# A nanobody against a DUF1292 domain-containing protein

The target is a DUF1292 domain-containing protein from Paenibacillus: MMKYGAEHEEHQFDLKFREAEERGQWRDLYLDLTFKAGQAQPEDLEDPSVLVICNQHGDIVQIVLHDGGCDCEFQFTPMEKAQIEDFVAKHVSV

The starting nanobody, numbered sequentially like the target, is: QVQLVESGGGLVQPGRSLRLSCAASGYDLSRNESAWYRQAPGKQRELVASILGTGFILYADSVKGRFTISRDNGKNTVYLQMNSLKPEDTAVYYCNVGRLKYWGQGTQVTVSS

In silico complex, binder last:
């Protein structure tokens, strides 16, 4: 995970599909996120989860890290986004 | 206590512009998604534009290129600049923060000749 103006380590996650919500032409996927064993969760990240925003064709247009259900100052790295994209492709349907 | 105060709606002719404002108190817009929705009579409420805490912006296809969402963190206010208005843009426009949790009362925009 990256925080603005700092370098942070790459993390491995366990992801679980929670729910989907339609917002007009967009679909929001909510995923539960836990860090894999041996991974250190950042101290100032208390209740992490994932919002994946898709268009009507199922293409992912944004991946957002949430803390307590709100946007936060942490961002996923490209490799971490790839984990989430792979999970969505393999495990999430309608 | 979260309060959202919307302003800037009105009656305008097609092709004209309006700017909507949503001033928030009790909620920090700089770290959270802010959005504008609209609902026309007989239709479902639809997302018009959103700006994430990260600054990433979404637009509905029907407004892309004509509408601009922005945020002034110093005023804790989100805006919707609406250019080249069409009759199809007629709706009640709602400010939303907290991912569908907190809503303004709505402001009417009517585009009619």
């Amino acid at each position: 995970m990256m925080k603005y103006g700092a370098e942070h380590e790459e993390h491995q996650f366990d992801l679980k599909f929670r729910e989907a919500e339609e917002r007009g032409q967009w679909r929001d996927l909510y995923l539960d996120l836990t860090f894999k064993a041996g991974q250190a969760q950042p101290e100032d990240l208390e209740d992490p989860s994932v919002l994946v925003i898709c268009n009507q064709h199922g293409d992912i247009v944004q991946i957002v890290l949430h803390d307590g259900g709100c946007d936060c100052e942490f961002q996923f790295t490209p490799m971490e986004k790839a984990q989430i994209e792979d999970f969505v492709a393999k495990h999430v349907s309608v | 206590q979260v309060q959202l105060v919307e302003s800037g709606g009105g009656l305008v002719q097609p092709g004209r512009s309006l700017r909507l404002s949503c001033a928030a108190s009790g909620y920090d817009l700089s770290r959270n998604e802010s959005a504008w929705y609209r609902q026309a009579p007989g239709k479902q409420r639809e997302l018009v534009a959103s700006i994430l805490g990260t600054g990433f912006i979404l637009y509905a296809d029907s407004v892309k290129g004509r509408f601009t969402i922005s945020r002034d963190n110093g005023k804790n206010t989100v805006y919707l600049q609406m250019n080249s208005l069409k009759p199809e843009d007629t709706a009640v426009y709602y400010c939303n923060v907290g991912r569908l949790k907190y809503w303004g009362q709505g402001t009417q925009v009517t585009v009619s000749s």

All structures and binding outcomes here are computed predictions, not measurements.

## CDR2 and the end of CDR1

The first round makes the mutation Y59L in the binder's CDR2. The starting design has no reliable pose, so Tyr59 has no contacts to assign. Is the change beneficial, detrimental or neutral?

It is predicted to be beneficial, and becomes the running best. Leu59 only brushes the target's Gln25 and Trp26, too little contact to explain the gain.

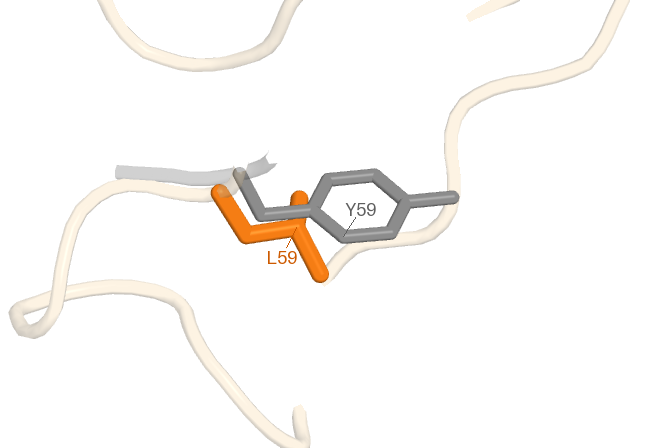
Y59L, with the old side chain gray and the new one orange; target residues, blue in these close-ups, are too distant to appear here. In every panel, a dashed line is a polar contact in that particular model; some don't hold up in repeat predictions, and the text doesn't count them.

The next round pairs T54N with L59Y. In the binder, Thr54 has no consistent contact and Leu59 grazes target Gln25 and Trp26. What verdict would you give the pair?

Unfavourable: predicted binding goes down, and neither is kept. Asn54 skims the target's Gln62, Tyr59 keeps the same faint contacts, and binder Arg99 gains a salt bridge to target Asp28. Undoing the earlier gain at position 59 may be the cost, but Asn54 could contribute.

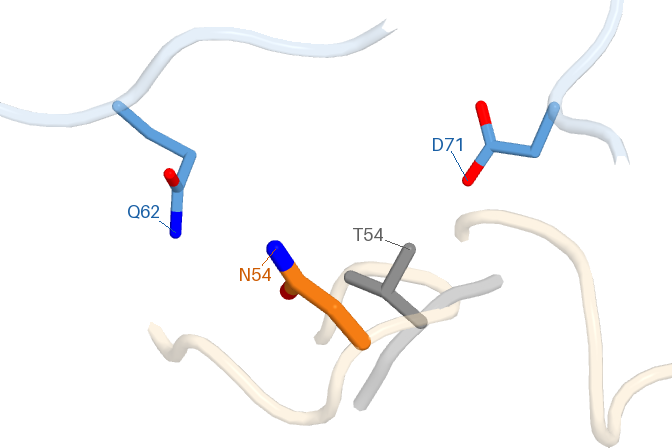
T54N beside the target's Gln62 and Asp71.

In CDR1, binder Glu33 forms a salt bridge with the target's Arg23. Is E33R a good idea or a bad one?

A bad idea: predicted binding drops sharply, so Glu33 stays. The variant has no dependable pose. The likely reason is that an attraction between opposite charges becomes a repulsion between two arginines.

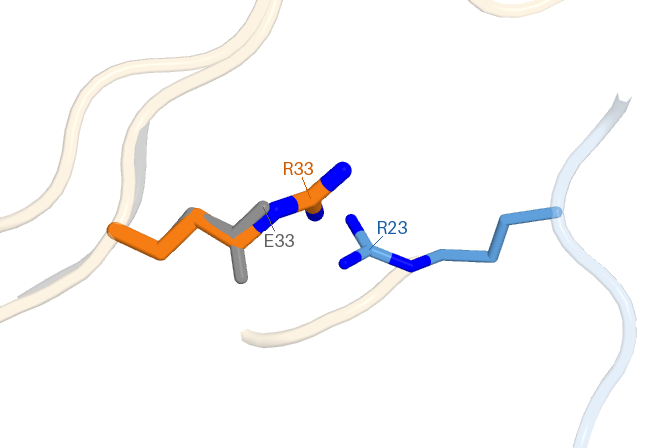
E33R laid onto the earlier pose, with the target's Arg23.

Now T54I comes with L59F, replacing the binder's uncommitted Thr54 and the leucine at the edge of target Gln25 and Trp26. Does this help, hurt or do nothing?

It is predicted to hurt, and both are dropped. Ile54 makes a backbone hydrogen bond to the target's Asp71, Phe59 just reaches target Trp26, and binder Arg99 again pairs with target Asp28. Position 59 may prefer leucine to a ring, though this round cannot separate the mutations.

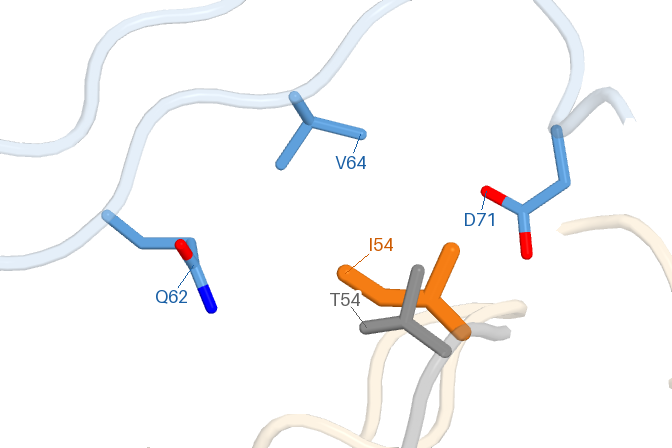
T54I with the target's Gln62, Val64 and Asp71.

The binder's Phe56, in CDR2, rests against target Val61 and Gln62. How would you judge F56Q?

Unfavourably, since modelled binding falls and Phe56 is retained. No convincing pose remains. A flexible, polar glutamine is probably a poor substitute for a ring that covers the valine's nonpolar surface.

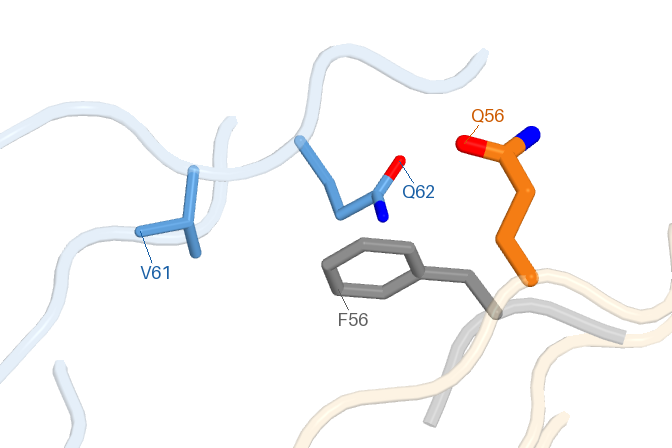
F56Q near the target's Val61 and Gln62.

## CDR1, CDR3 and their neighbours

This round combines N32I and R99L. Binder Asn32 lightly touches the target's Cys70 and Asp71, while Arg99, in CDR3, lies against target Tyr30. Are two hydrophobic replacements a good idea?

They are not: expected affinity drops, and the running best stands. The pose becomes uncertain. Both mutations remove hydrogen-bonding groups near partly polar surface, and either could be responsible.

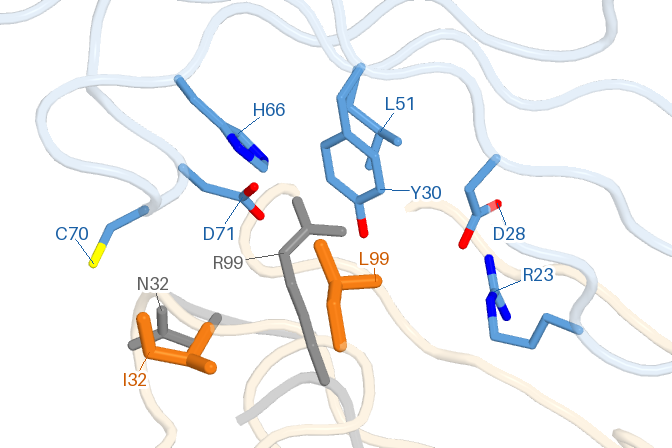
R99L and N32I, with target residues including Tyr30, Cys70 and Asp71.

Next come R31Y and R99H. The binder's Arg31 makes only glancing contact with target Asp71 and Glu73, and Arg99 still leans on target Tyr30. Would you call this beneficial, detrimental or neutral?

Beneficial, by a large predicted margin, and both enter the running best. Tyr31 packs against the target's Tyr4 and Glu73. His99 hydrogen-bonds to target Tyr30 and nestles among Tyr30, Leu51 and His66. Rings may fit these surfaces better than long, flexible arginines, although this round does not apportion the gain.

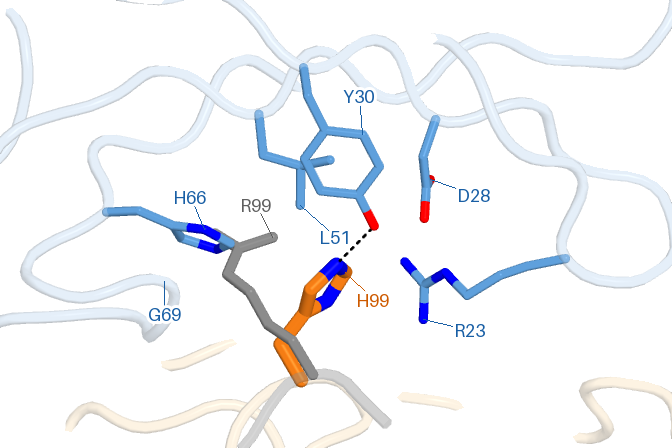
R99H, with the old binder laid onto the new pose, among target residues including Tyr30, Leu51 and His66.

In this design, binder Asn32 grazes the target's Cys70, Asp71 and Cys72, and binder Thr54 now sits against target Gln75. What is your verdict on N32H with T54S?

Favourable: computed binding goes up, and both are carried forward. His32 packs against the target's Cys70, while Ser54 has just a faint contact with target Tyr4. Binder Glu33 gains a backbone hydrogen bond to target Asp71, and binder Tyr37 loses its hydrogen bond to target Arg23. The loops may settle more comfortably, but neither mutation can claim the credit alone.

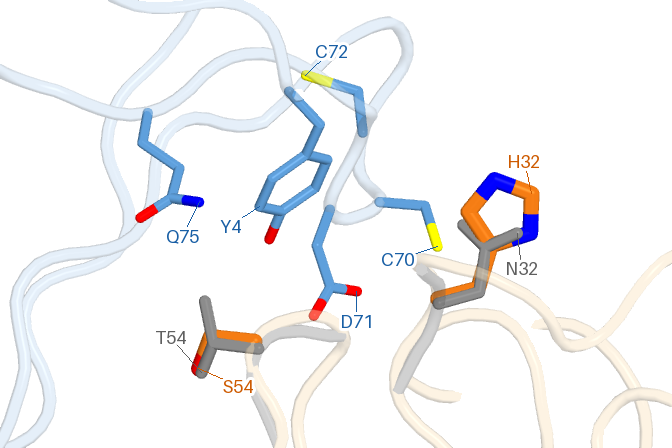
N32H and T54S with the target's Tyr4, Cys70, Asp71, Cys72 and Gln75.

## Facing the target's strands

Binder Phe56 still covers target Val61 and Gln62. Is F56N a good move or a bad one?

A bad one, as predicted affinity declines, and it is set aside. Asn56 packs against the target's Gln62 and hydrogen-bonds to it but no longer reaches Val61, and binder His99 loses target Leu51. With both amides faring worse, nonpolar coverage appears to matter more here than a hydrogen bond.

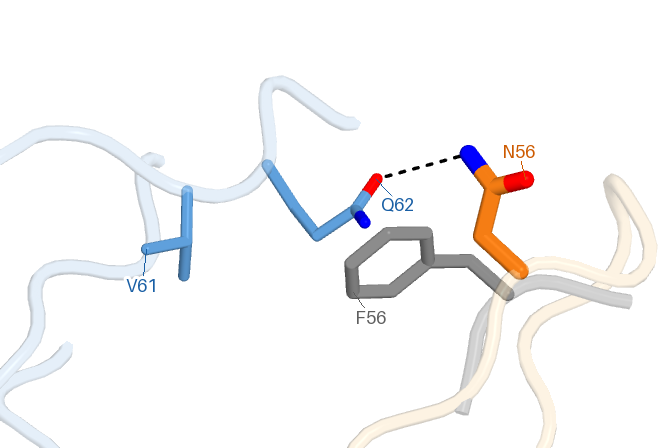
F56N beside the target's Val61 and Gln62.

The binder's Glu33 has its salt bridge to target Arg23 and its backbone bond to target Asp71, but also sits near that aspartate's negative charge. Will E33Y help, harm or make no difference?

It is predicted to do considerable harm, so Glu33 remains. Again no reliable pose emerges. Tyrosine would remove the repulsion, but losing the salt bridge, perhaps with added crowding, seems to cost much more.

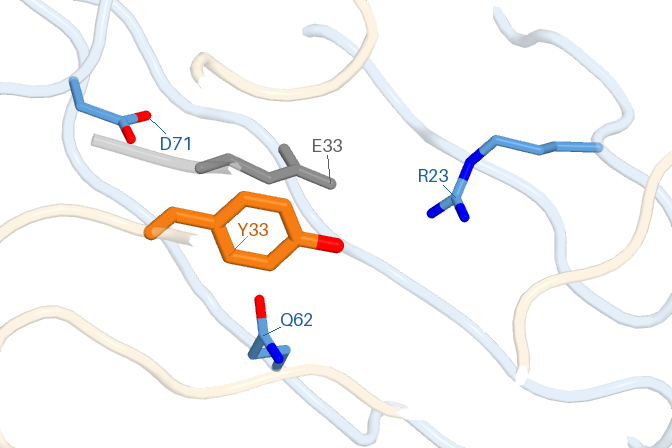
E33Y with the target's Arg23, Gln62 and Asp71.

In CDR2, binder Leu58 packs against the target's Trp26 and Ile53. What verdict does L58Y deserve?

A strongly unfavourable one: modelled binding falls steeply, and Leu58 is kept. Tyr58 contacts target Gln25 and Trp26, leaving Ile53, and the whole pose shifts. Binder Tyr31 loses target Glu73, binder His32 moves from target Cys70 to Asp71, and binder Tyr27 and Lys101 gain contacts with target Asp71 and Cys70, respectively. The hydroxyl-tipped ring may be hard to accommodate on this nonpolar patch.

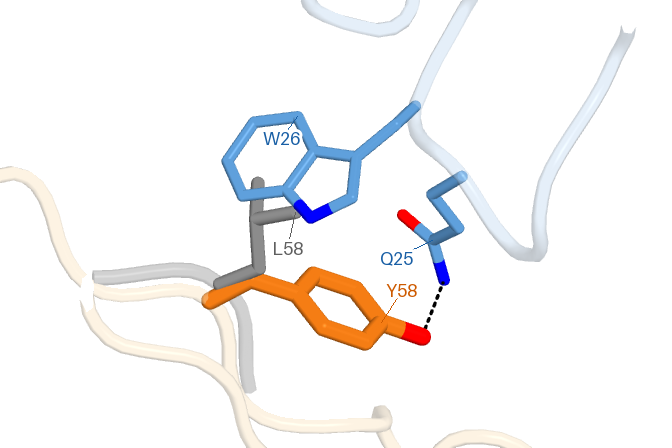
L58Y, with the old binder laid onto the new pose, beside target Gln25 and Trp26.

L58S puts a small polar residue in place of that same leucine on target Trp26 and Ile53. Good idea or bad?

Bad, with a large drop in expected affinity, and the running best is unchanged. Ser58 touches the target's Trp26 but not Ile53. Binder Leu47 also loses target Trp26, and binder Asp61 loses its backbone bond to target Gln25. Serine is probably too small and polar to hold this hydrophobic cluster together.

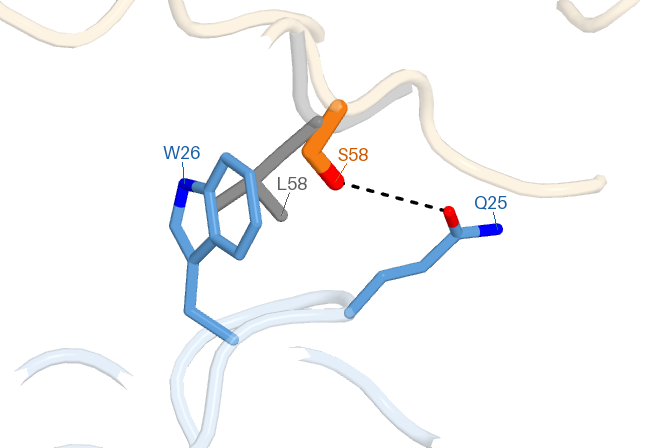
L58S, with the old binder laid onto the new pose, near target Gln25 and Trp26.

Ser50, in the binder's CDR2, only just reaches target Arg23. Is S50I beneficial, detrimental or neutral?

The prediction is beneficial, and Ile50 joins the running best. Its contact with the target's Arg23 is equally faint, and binder Asp61 stops packing against target Gln25, so the contacts do not explain the gain. A branched side chain might steady the binder's own strand.

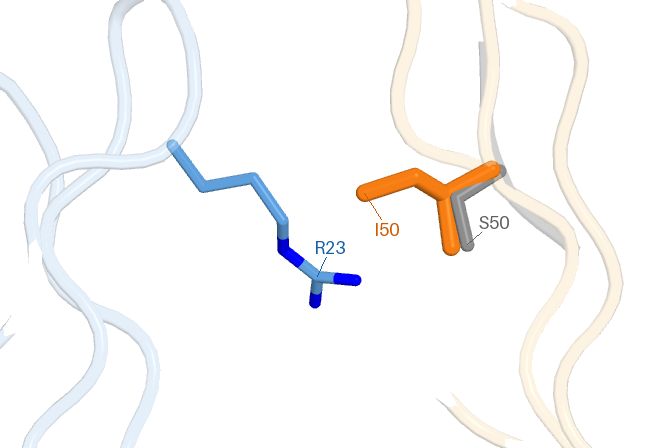
S50I next to the target's Arg23.

## Around the target's Cys70 and Tyr30

Binder His32 lies against target Cys70. How would you rate H32S?

Neutral: predicted binding is essentially flat, and His32 stays. Ser32 merely brushes the target's Asp71. Binder Glu33 loses its backbone bond to that aspartate, and binder His99 loses target Cys70, which suggests that these contacts are dispensable.

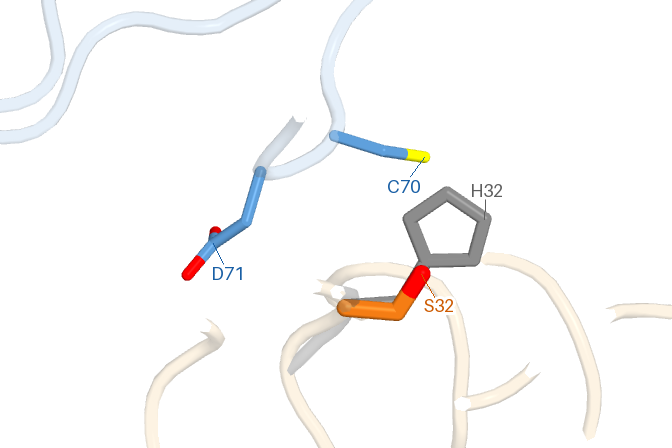
H32S with the target's Cys70 and Asp71.

Another round joins Y27F in CDR1 to G98Q in CDR3. Binder Tyr27 grazes target Cys70, and binder Gly98 grazes target Gly69 and Cys70. Is the pair a good idea?

No, predicted affinity plunges, and both are discarded. Neither new residue makes a lasting target contact. Binder His32 loses target Cys70, binder Glu33 its backbone bond to target Asp71, and binder Phe56 its hold on target Val61. Glycine may allow a close approach or a backbone shape that glutamine cannot, but the missing tyrosine hydroxyl could also matter.

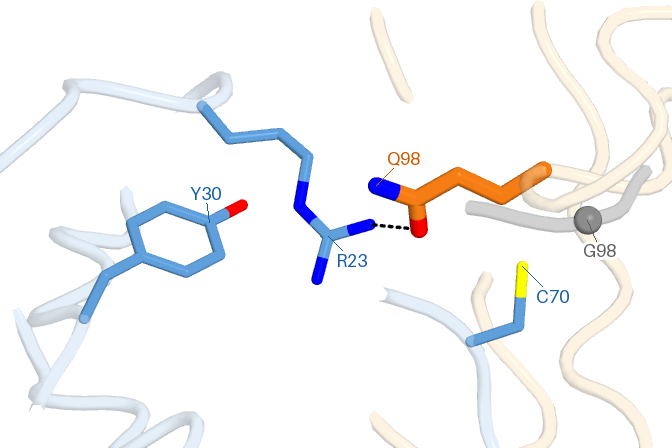
G98Q with the target's Arg23, Tyr30 and Cys70.

The binder's His99 hydrogen-bonds to target Tyr30 and packs against Tyr30, Leu51, His66 and Cys70. Does restoring arginine with H99R help, hurt or change nothing?

It is predicted to hurt, so histidine is retained. Arg99 keeps the hydrogen bond and the contact with target His66, and adds a salt bridge to target Asp28. However, it loses the other packing and brings positive charge near the target's Arg23. Binder His32 and Glu33 also lose their respective contacts with target Cys70 and Asp71. This single mutation shows histidine's predicted advantage, probably from a snugger fit without the repulsion.

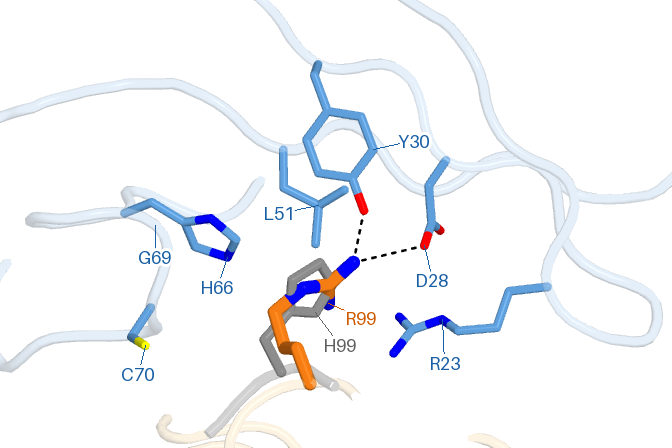
H99R among target residues including Arg23, Asp28, Tyr30 and His66.

## Beside the target's Trp26

Binder Leu58 continues to rest on target Trp26 and Ile53. What verdict would you give L58F?

Neutral, as computed binding holds about steady, and Leu58 stays. Phe58 keeps both contacts and extends to the target's Val61 and Gln62, while binder Asp61 regains packing on target Gln25. The extra contact brings no clear benefit. Since this ring is tolerated, tyrosine's earlier trouble probably comes from its hydroxyl.

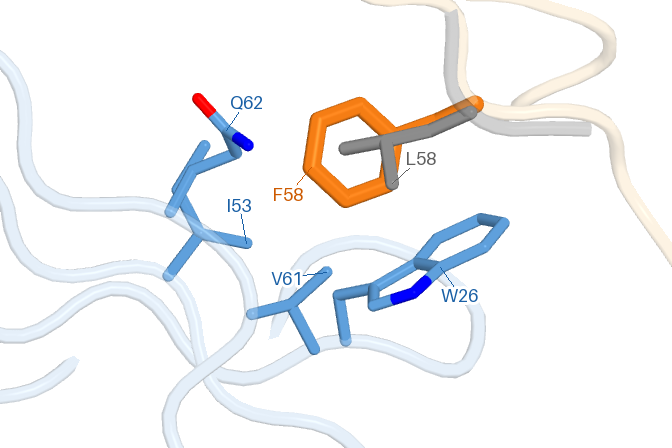
L58F with the target's Trp26, Ile53, Val61 and Gln62.

## What this target wants

The best design overall carries R31Y, N32H, S50I, T54S, Y59L and R99H. It has a confidently modelled interface and is predicted to bind far better than the start.

Its sequence is: QVQLVESGGGLVQPGRSLRLSCAASGYDLSYHESAWYRQAPGKQRELVAIILGSGFILLADSVKGRFTISRDNGKNTVYLQMNSLKPEDTAVYYCNVGHLKYWGQGTQVTVSS

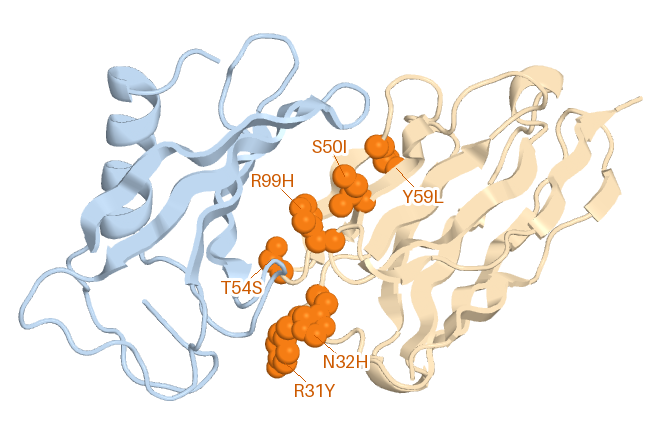
The final complex, with the target pale blue, the binder pale orange and the side chains changed from the start as orange spheres.

The predictions favor glutamate at binder position 33, facing the target's Arg23, and histidine at 99, fitted against target Tyr30, Leu51 and His66. They also favor hydrophobic cover: phenylalanine at binder position 56 over target Val61, and leucine or phenylalanine at 58 over target Trp26 and Ile53. Binder Leu47, Leu52, Gly53 and Asp61 contribute contacts too, but are untested.

At the binder's margins, Ile50 and Leu59 are favored despite little direct contact, and position 32 accepts histidine or serine. Tyr31 and Ser54 belong to improved designs but are never tested alone.

The predictions argue against binder arginines near target Arg23, tyrosine at 33, amides at 56, serine or tyrosine at 58, and Y27F combined with G98Q. On this surface, a new hydrogen bond or salt bridge is not expected to make up for lost packing.